# Fitting a minibinder to a thioredoxin domain

A protein surface that mixes exposed aromatic rings with charged side chains and free backbone groups poses a chemical problem. A binder has to shield the rings from water while leaving the neighbouring polar atoms with partners. The site here is such a surface, on a thioredoxin domain-containing protein from Planctomycetota, and the binder is a 75-residue minibinder.

All structures and binding outcomes below come from computational prediction rather than measurement.

Target sequence, possibly one domain of the full protein: MIRFSDFLIKNRYLRFLILTPIAAFCLSSVFQPCLRRSAAGREYLLFANTIETVDVGFLENEITNSKSEVLIVDFWATFCSPCAEQAPVFSNIYKKYRSKGLSIIGVSFDFDKEKLQKFISKTEIKYPVYLGNEDVGFHYDIRSIPTTFIYDRDRKLVQNHVGLVGEDELSQIIEELLKDK

Starting binder: QALEPTPKQAKKLRKMLKKLKKHIKKNKKKGKKDDDDDDHDKVSFKTVADFLEKNGLSDEERALFFLFFWQLLKQ

Modelled complex:
Amino acid sequence: MIRFSDFLIKNRYLRFLILTPIAAFCLSSVFQPCLRRSAAGREYLLFANTIETVDVGFLENEITNSKSEVLIVDFWATFCSPCAEQAPVFSNIYKKYRSKGLSIIGVSFDFDKEKLQKFISKTEIKYPVYLGNEDVGFHYDIRSIPTTFIYDRDRKLVQNHVGLVGEDELSQIIEELLKDK
Amino acid sequence: QALEPTPKQAKKLRKMLKKLKKHIKKNKKKGKKDDDDDDHDKVSFKTVADFLEKNGLSDEERALFFLFFWQLLKQ
């Protein structure tokens, strides 16, 4: 790392030399966890302890522009006991099918971002999770949680499942949708 | 299976909804200058959340209110 000890040479050159390799690492390798790709293919910068609060328009855009073969949207919250039971099922499903064309979006109704972030880390959720704003639950007619929406490749909503859904049942639905080309 | 408010929680939250509607009506009469659009949909999230907290609702009770009772506020 070059110090500012060569201040007499040129301040502008020292700034460029120091910052250029760090910026390249942030974009390419060292800060890969800081740059995430959404289900719609948007790139975004995710800092630790930061979860985006999103509106209906954002979620509609993520759903519409998703290029996955199967898209799951999981409406949940950390204070919901059955939601906590469901979370490892989605983590396992994502691990199994993400390379086969599955995307998952988590939409949480939590108020405490720190509790949500800790839960995400504990359950090893690897798919994007957003906080839904006050209009999201109404727009999607969420009357109970967990609620699982499953979209096909044409973004047709093919499942609206209220309550727990088992890993075997999800796998069967996902595999059927992956076959339907 | 799915999280719903318990009967005790639902009773508490329904009472809170009535109290909140009364509060909104009181404030709407004081600030009635805008068009006739539905001002209930424009009540800010922060204003409602602060009201619920001031009235002693826990974080969980406030979240349950927004999931299950927020829609009834717009009616």

At the outset, the binder's third helix lies across target F79, F109, F111 and F138. Its second helix meets target F111 and E134, while its N-terminal loop runs beside target S144 and I145. Each step makes substitutions in the best design so far and is compared with it.

## The second and third helices

Problem: What does E60F/A63N/L64S, all in the third helix, do to binding?

Solution: It is predicted to weaken binding, and the starting design stays. Binder E60 and A63 both rest on target F79, while L64 has no steady partner. The variant cannot be placed reliably, so its contacts are unknown. A polar asparagine at 63 may suit the aromatic surface poorly.

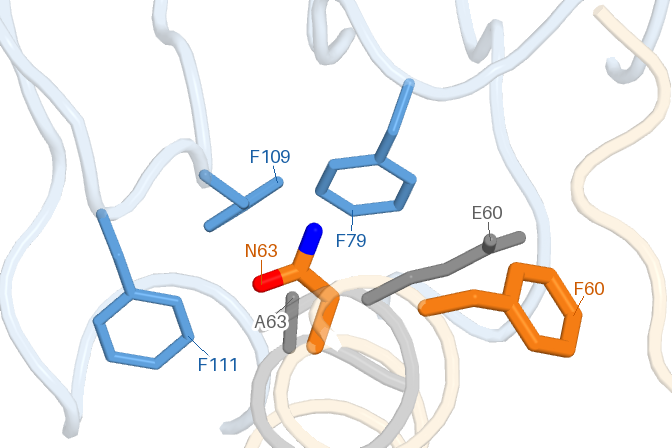
A63N and E60F laid onto the earlier pose near target F79, F109 and F111, with old side chains gray, new ones orange and target residues blue. Here and below, any dashes link polar atoms that lie close in one sampled model; the text follows the consensus of the predictions, so the two can differ.

Problem: How does F45R/R62K/A63M, spanning the second and third helices, fare?

Solution: Predicted binding strengthens, and all three substitutions carry forward. Binder R45 keeps the phenylalanine's packing on target F111 and E134 and adds hydrogen bonds to the backbone of target F109 and D110. M63 reaches target F79, F109, F111 and I145, where alanine met only F79. K62, like the arginine, lies on target F111.

Arginine's hydrogen-bond donors and methionine's flexible nonpolar chain both plausibly help, outweighing some packing lost by binder L3 and L67.

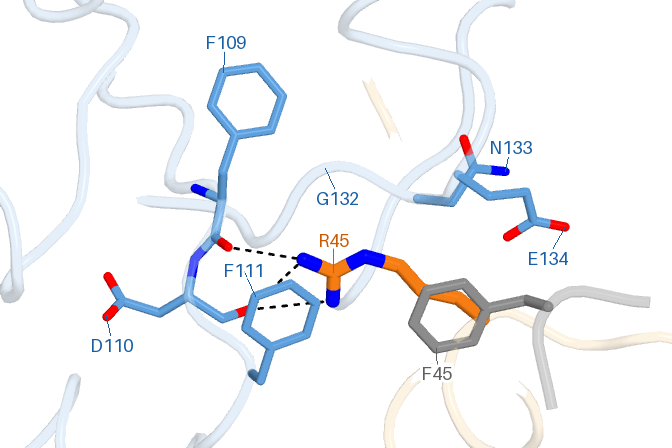
F45R beside target F109, D110, F111 and E134.

Problem: What follows from R45E/F66L/W70V in the same two helices?

Solution: The model predicts weaker binding and finds no trustworthy pose. Glutamate cannot donate binder R45's backbone hydrogen bonds, and it would bring negative charge near target E134. The other substitutions shrink side chains that cover target F111 and E134, so any of the three could contribute.

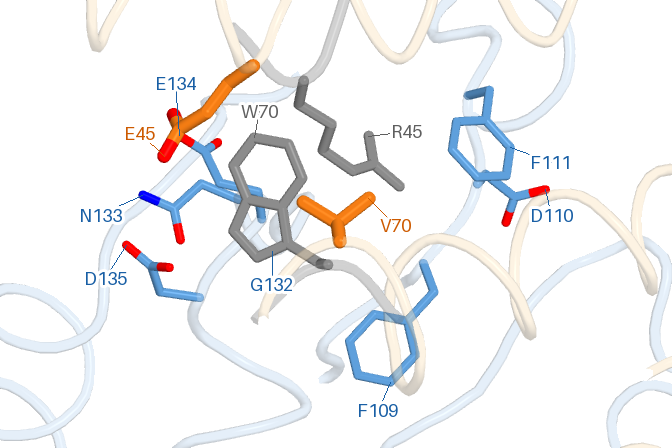
R45E and W70V laid onto the earlier pose near target F109, D110, F111, E134 and D135.

Problem: And R45K/L67N/W70R?

Solution: Predicted binding is about unchanged, and the set is not adopted. Binder K45 still packs on target F111, but bonds to the backbone of target G132 instead of F109 and D110. N67 adds a hydrogen bond to the backbone of target I142, and R70 forms a salt bridge with target D135. These gains may offset the losses, which include binder D59's salt bridge to target K115.

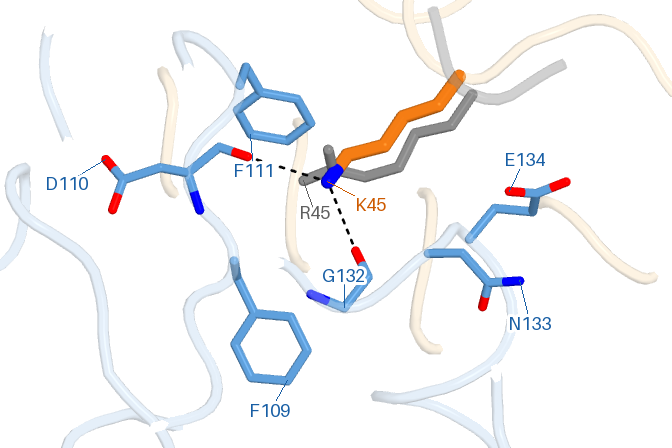
R45K near target F109, D110, F111 and G132.

## The N-terminal loop and the helical face

Problem: Where does A2P/W70V/K74N, in the opening loop and third helix, leave the design?

Solution: This combination is predicted to weaken binding. Binder P2 packs on target S144, which alanine only grazed, and V70 still meets target E134. However, N74 loses lysine's salt bridge to target D135, and R45 trades its bond to target F109 for one to G132. The missing charge pair is a plausible cause.

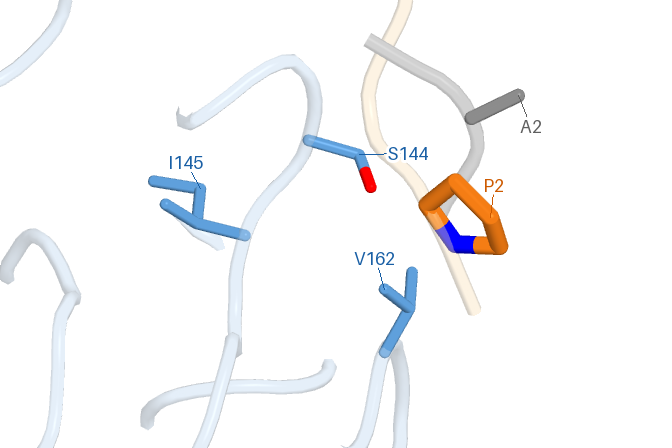
A2P beside target S144, I145 and V162.

Problem: What is the effect of R45K/A49F in the second helix?

Solution: Binding is expected to weaken. Binder F49 packs on target F111, as alanine already does. K45 keeps only its contact with target E134, losing both backbone hydrogen bonds and the F111 packing. Lysine was tolerated in different company earlier, so the bulky new ring may be preventing it from settling.

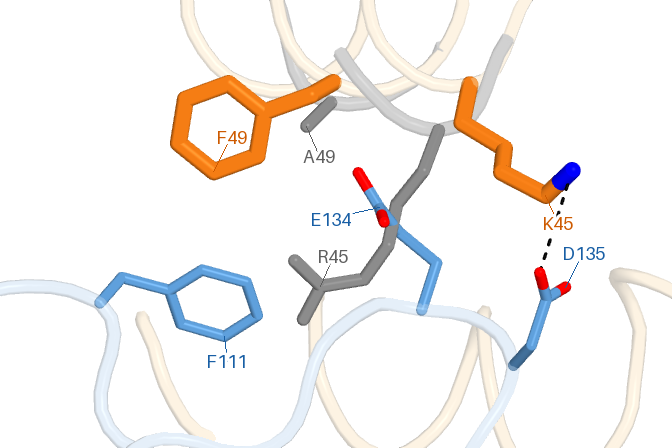
R45K and A49F near target F111, E134 and D135, with the old binder laid onto the new pose.

Problem: How does the binder respond to L3K/F66M/L67K?

Solution: Predicted binding weakens sharply, with no dependable placement. Binder L3 had packed on target S144 and I145, F66 on target F111, and L67 on target G137. Two leucines become charged, which could be costly where water is excluded, and the ring at 66 disappears too.

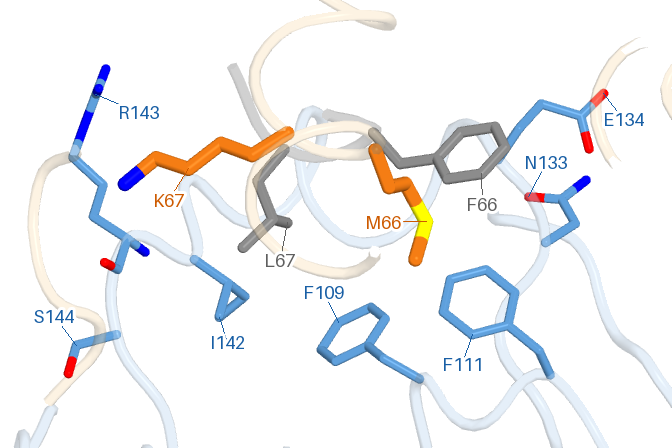
F66M and L67K laid onto the earlier pose near target F109, F111, I142 and R143.

Problem: What about L3Y/K62E/L67M?

Solution: The prediction is much weaker binding, and the pose is uncertain. Tyrosine may be too bulky for binder L3's place against target S144 and I145. K62E reverses a charge beside target F111, near acidic D110 and D112, while M67 is a milder replacement for the leucine on target G137. Their separate effects are unknown.

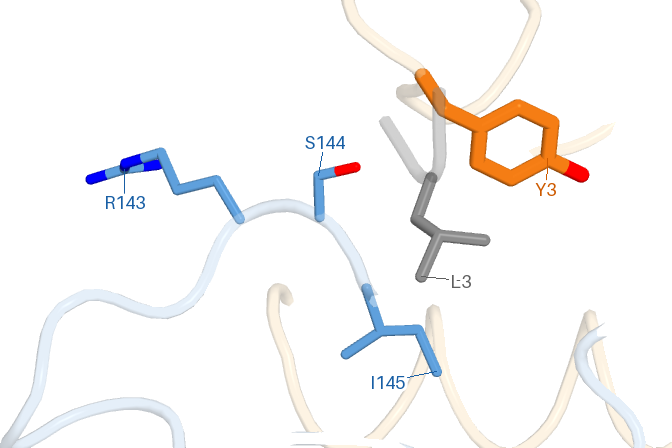
L3Y laid onto the earlier pose beside target R143, S144 and I145.

Problem: What happens with R45S/Q71I, one substitution in each of the second and third helices?

Solution: The pair is predicted to weaken binding. Binder I71 preserves glutamine's packing on target F138. S45 hydrogen-bonds to target E134 but loses arginine's contacts with target F109, D110 and F111, and binder A49 also leaves F111. Serine is probably too short to span this patch.

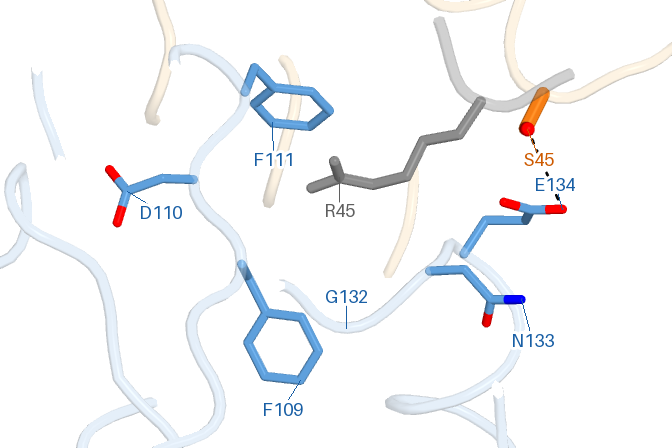
R45S near target F109, D110, F111 and E134.

Problem: How does E60N/M63E/Q71L, along the third helix, compare?

Solution: Modelled binding is far weaker, and no convincing complex emerges. Binder E60 had touched target F79, and Q71 target F138. The leading suspect is M63E, which would put a carboxylate among target F79, F109, F111 and I145. That reading fits the earlier setback involving A63N, though neither substitution is tested alone.

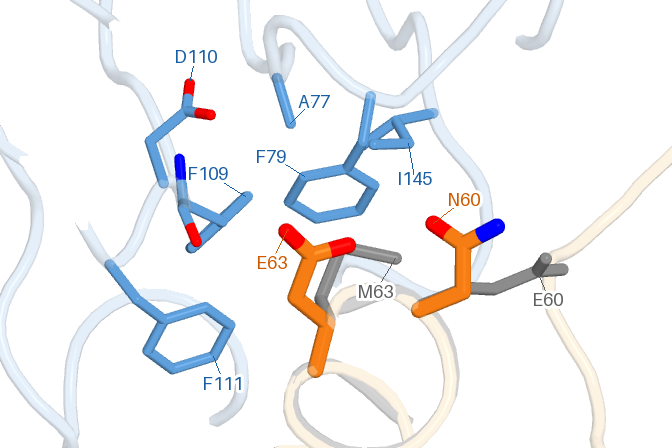
M63E and E60N laid onto the earlier pose near target F79, F109, F111 and I145.

Problem: What comes of L3M/K21Q, in the opening loop and first helix?

Solution: These substitutions are predicted to strengthen binding, and both are kept. Binder M3 packs on target S144 and I145 just as leucine did, and position 21 has no steady partner before or after. Binder Q1 gains a contact with target G163, while D59 loses its salt bridge to target K115. These small shifts do not clearly explain the gain.

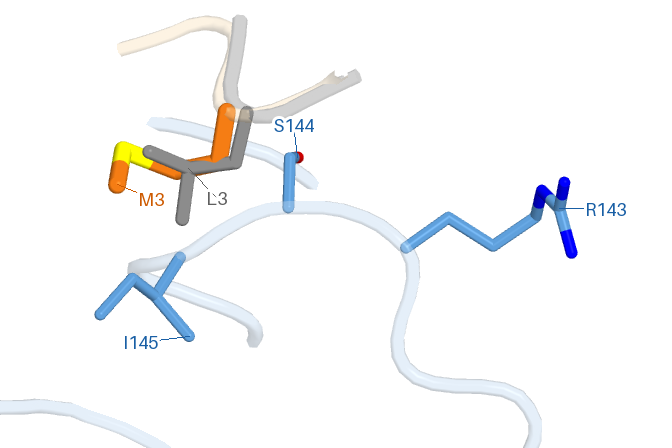
L3M beside target R143, S144 and I145.

## The far end of the third helix and nearby positions

Problem: What does S44V/K74N do, just before the second helix and near the end of the third?

Solution: Weaker binding is predicted. Neither residue at binder position 44 holds a target contact, and N74 again gives up the salt bridge to target D135. Binder R45 picks up that aspartate but loses its bond to target D110, and binder E4 loses its salt bridge to target R143. Both setbacks involving K74N suggest that a long, positive side chain is useful there.

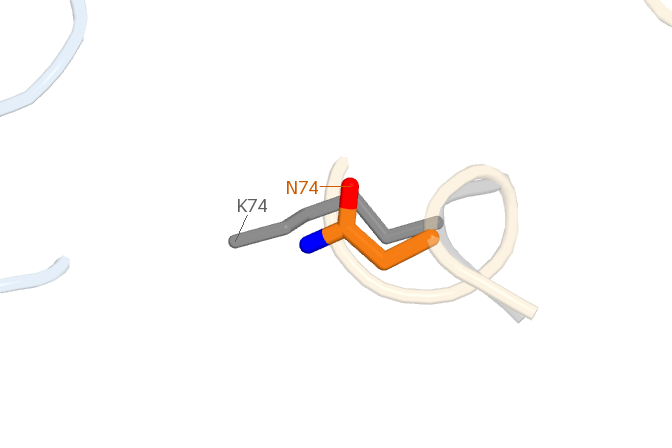
K74N with the old binder laid onto the new pose and no target residue close enough to draw.

Problem: How does F69A/L72E/L73A, late in the third helix, play out?

Solution: It is predicted to strengthen binding greatly, and becomes the best design so far. None of the three original side chains has a steady target contact. Now the pose shifts: binder A69 packs on target F4, A73 meets target F4, F7 and F138, and E72 just brushes target F7. Binder M3 also gains target F79 and C80, and Q1 forms a backbone hydrogen bond with target L164.

Smaller side chains probably let the helix approach the target's N-terminal phenylalanines, although E72 may contribute too.

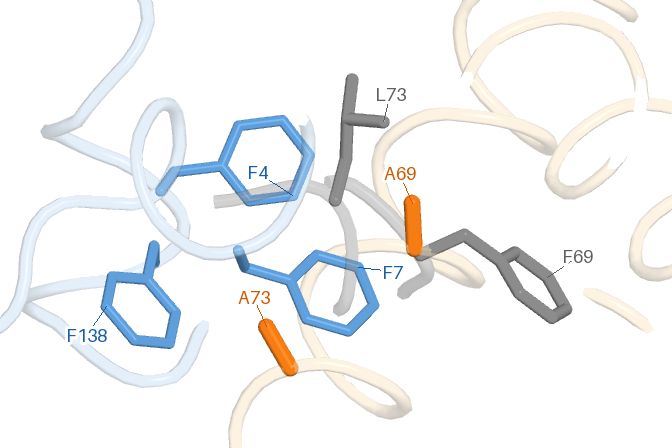
L73A and F69A near target F4, F7 and F138, with the old binder laid onto the new pose.

Problem: What is the result of V43I/F66L/A69I, in the loop before the second helix and in the third helix?

Solution: Predicted binding weakens. Binder I43 loses valine's packing on target L8 and I9. L66 keeps target F111 but loses F4, and I69 also parts from target F4. Binder R45 loses its bonds to target F109 and D110 as well. Added bulk at 43 or 69, or the missing ring at 66, could be spoiling a close fit.

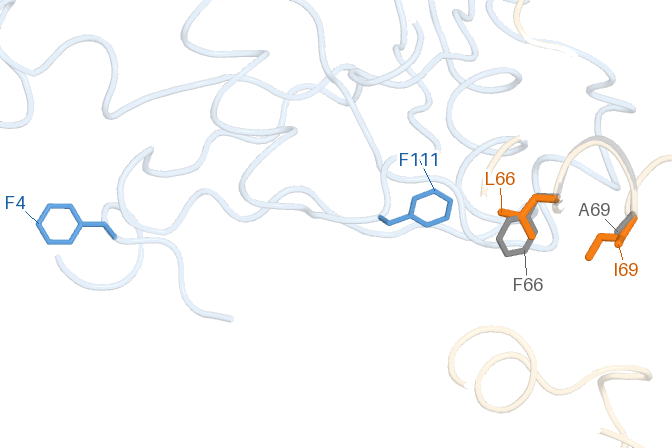
F66L and A69I near target F4 and F111.

## The ends of the chain and the central loop

Problem: What does A2T/K74R, at opposite ends of the binder, change?

Solution: The model sees little difference in binding, so the pair is left behind. Binder T2 packs on target S144 and V162, which alanine only skimmed. R74 retains lysine's contacts with target F138 and D141, adding a salt bridge to D141 and a bond to the backbone of target G137. Binder Q1 loses its backbone bond to target L164, perhaps cancelling those gains.

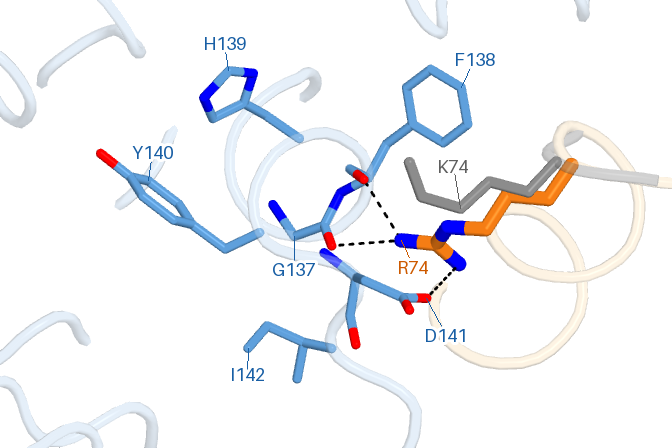
K74R beside target G137, F138 and D141.

Problem: How does L17M/D41K, in the first helix and central loop, turn out?

Solution: It is predicted to weaken binding substantially, and the pose moves. Binder M17 loses leucine's packing on target F7. D41 had lightly touched target R3 and S5, whereas K41 has no steady partner. Binder R45 and L67 also lose packing on target F109 and R143, respectively. Repulsion between the new lysine and target R3, or a poorer fit at 17, could explain the movement.

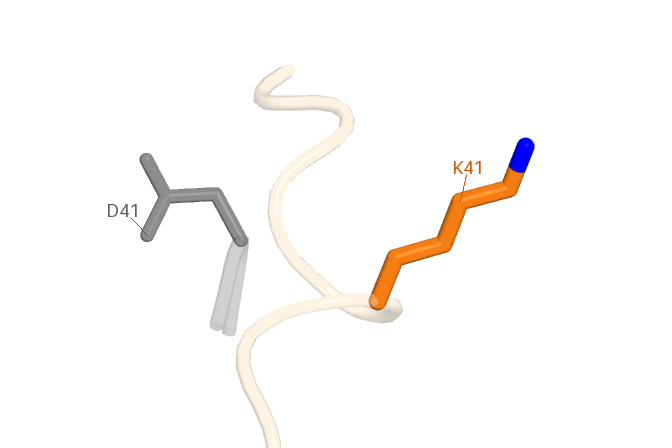
D41K with the old binder laid onto the new pose and no target residue near enough to show.

Problem: What follows from K42F/D59E, in the central loop and third helix?

Solution: Computed binding is much weaker, with no reliable pose. Binder K42 had grazed target S5, I9 and E134, and D59 had packed on target F79 and F111. Phenylalanine removes a positive charge near an acid, and glutamate lengthens a side chain that may have little room. The contacts do not settle which matters.

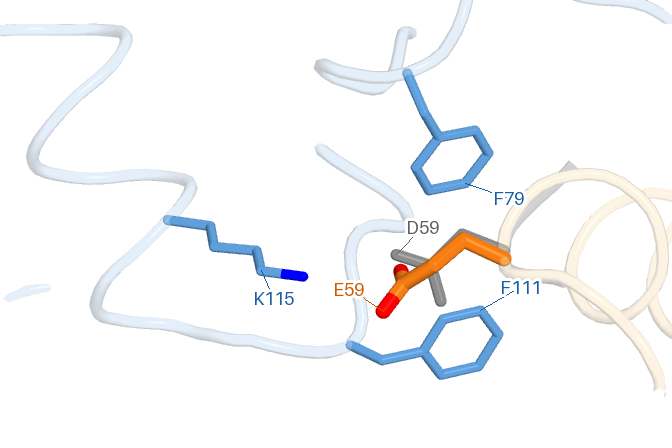
D59E laid onto the earlier pose near target F79, F111 and K115.

## What the target wants from a binder

The best design overall carries F45R/R62K/A63M, L3M/K21Q and F69A/L72E/L73A. It is predicted to bind far more strongly than the start, with a confidently modelled interface.

Final binder: QAMEPTPKQAKKLRKMLKKLQKHIKKNKKKGKKDDDDDDHDKVSRKTVADFLEKNGLSDEEKMLFFLFAWQEAKQ

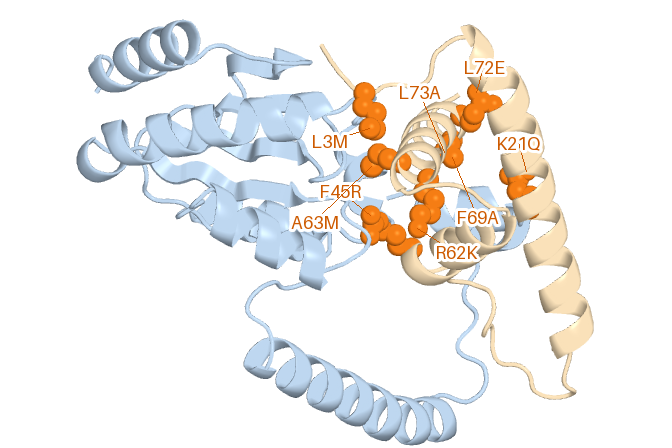
The final complex, with the target pale blue, the binder pale orange and side chains that differ from the start as orange spheres.

The predictions favor flexible nonpolar side chains around target F79 and I145, supplied by binder M3 and M63, with M63 also covering target F109. They favor arginine at binder position 45, long enough to lie on target F111 while hydrogen-bonding to the backbone of F109 and D110. A long, positive side chain, lysine or arginine, suits position 74 beside target F138 and D141.

Around target F4, F7 and F138, the preferred arrangement combines small alanines at binder positions 69 and 73 with aromatic F66 and W70. Binder L17, L20, I24 and V43 add nonpolar cover over target F7, L8 and I9.

Because substitutions come in groups, the cautions are inferences. The predictions argue against polar or charged residues at binder position 63, short or acidic ones at 45, and lysine or tyrosine at 3. They also discourage removing the ring at 66 or the charge at 74, and adding bulk at 49, 69 or 73.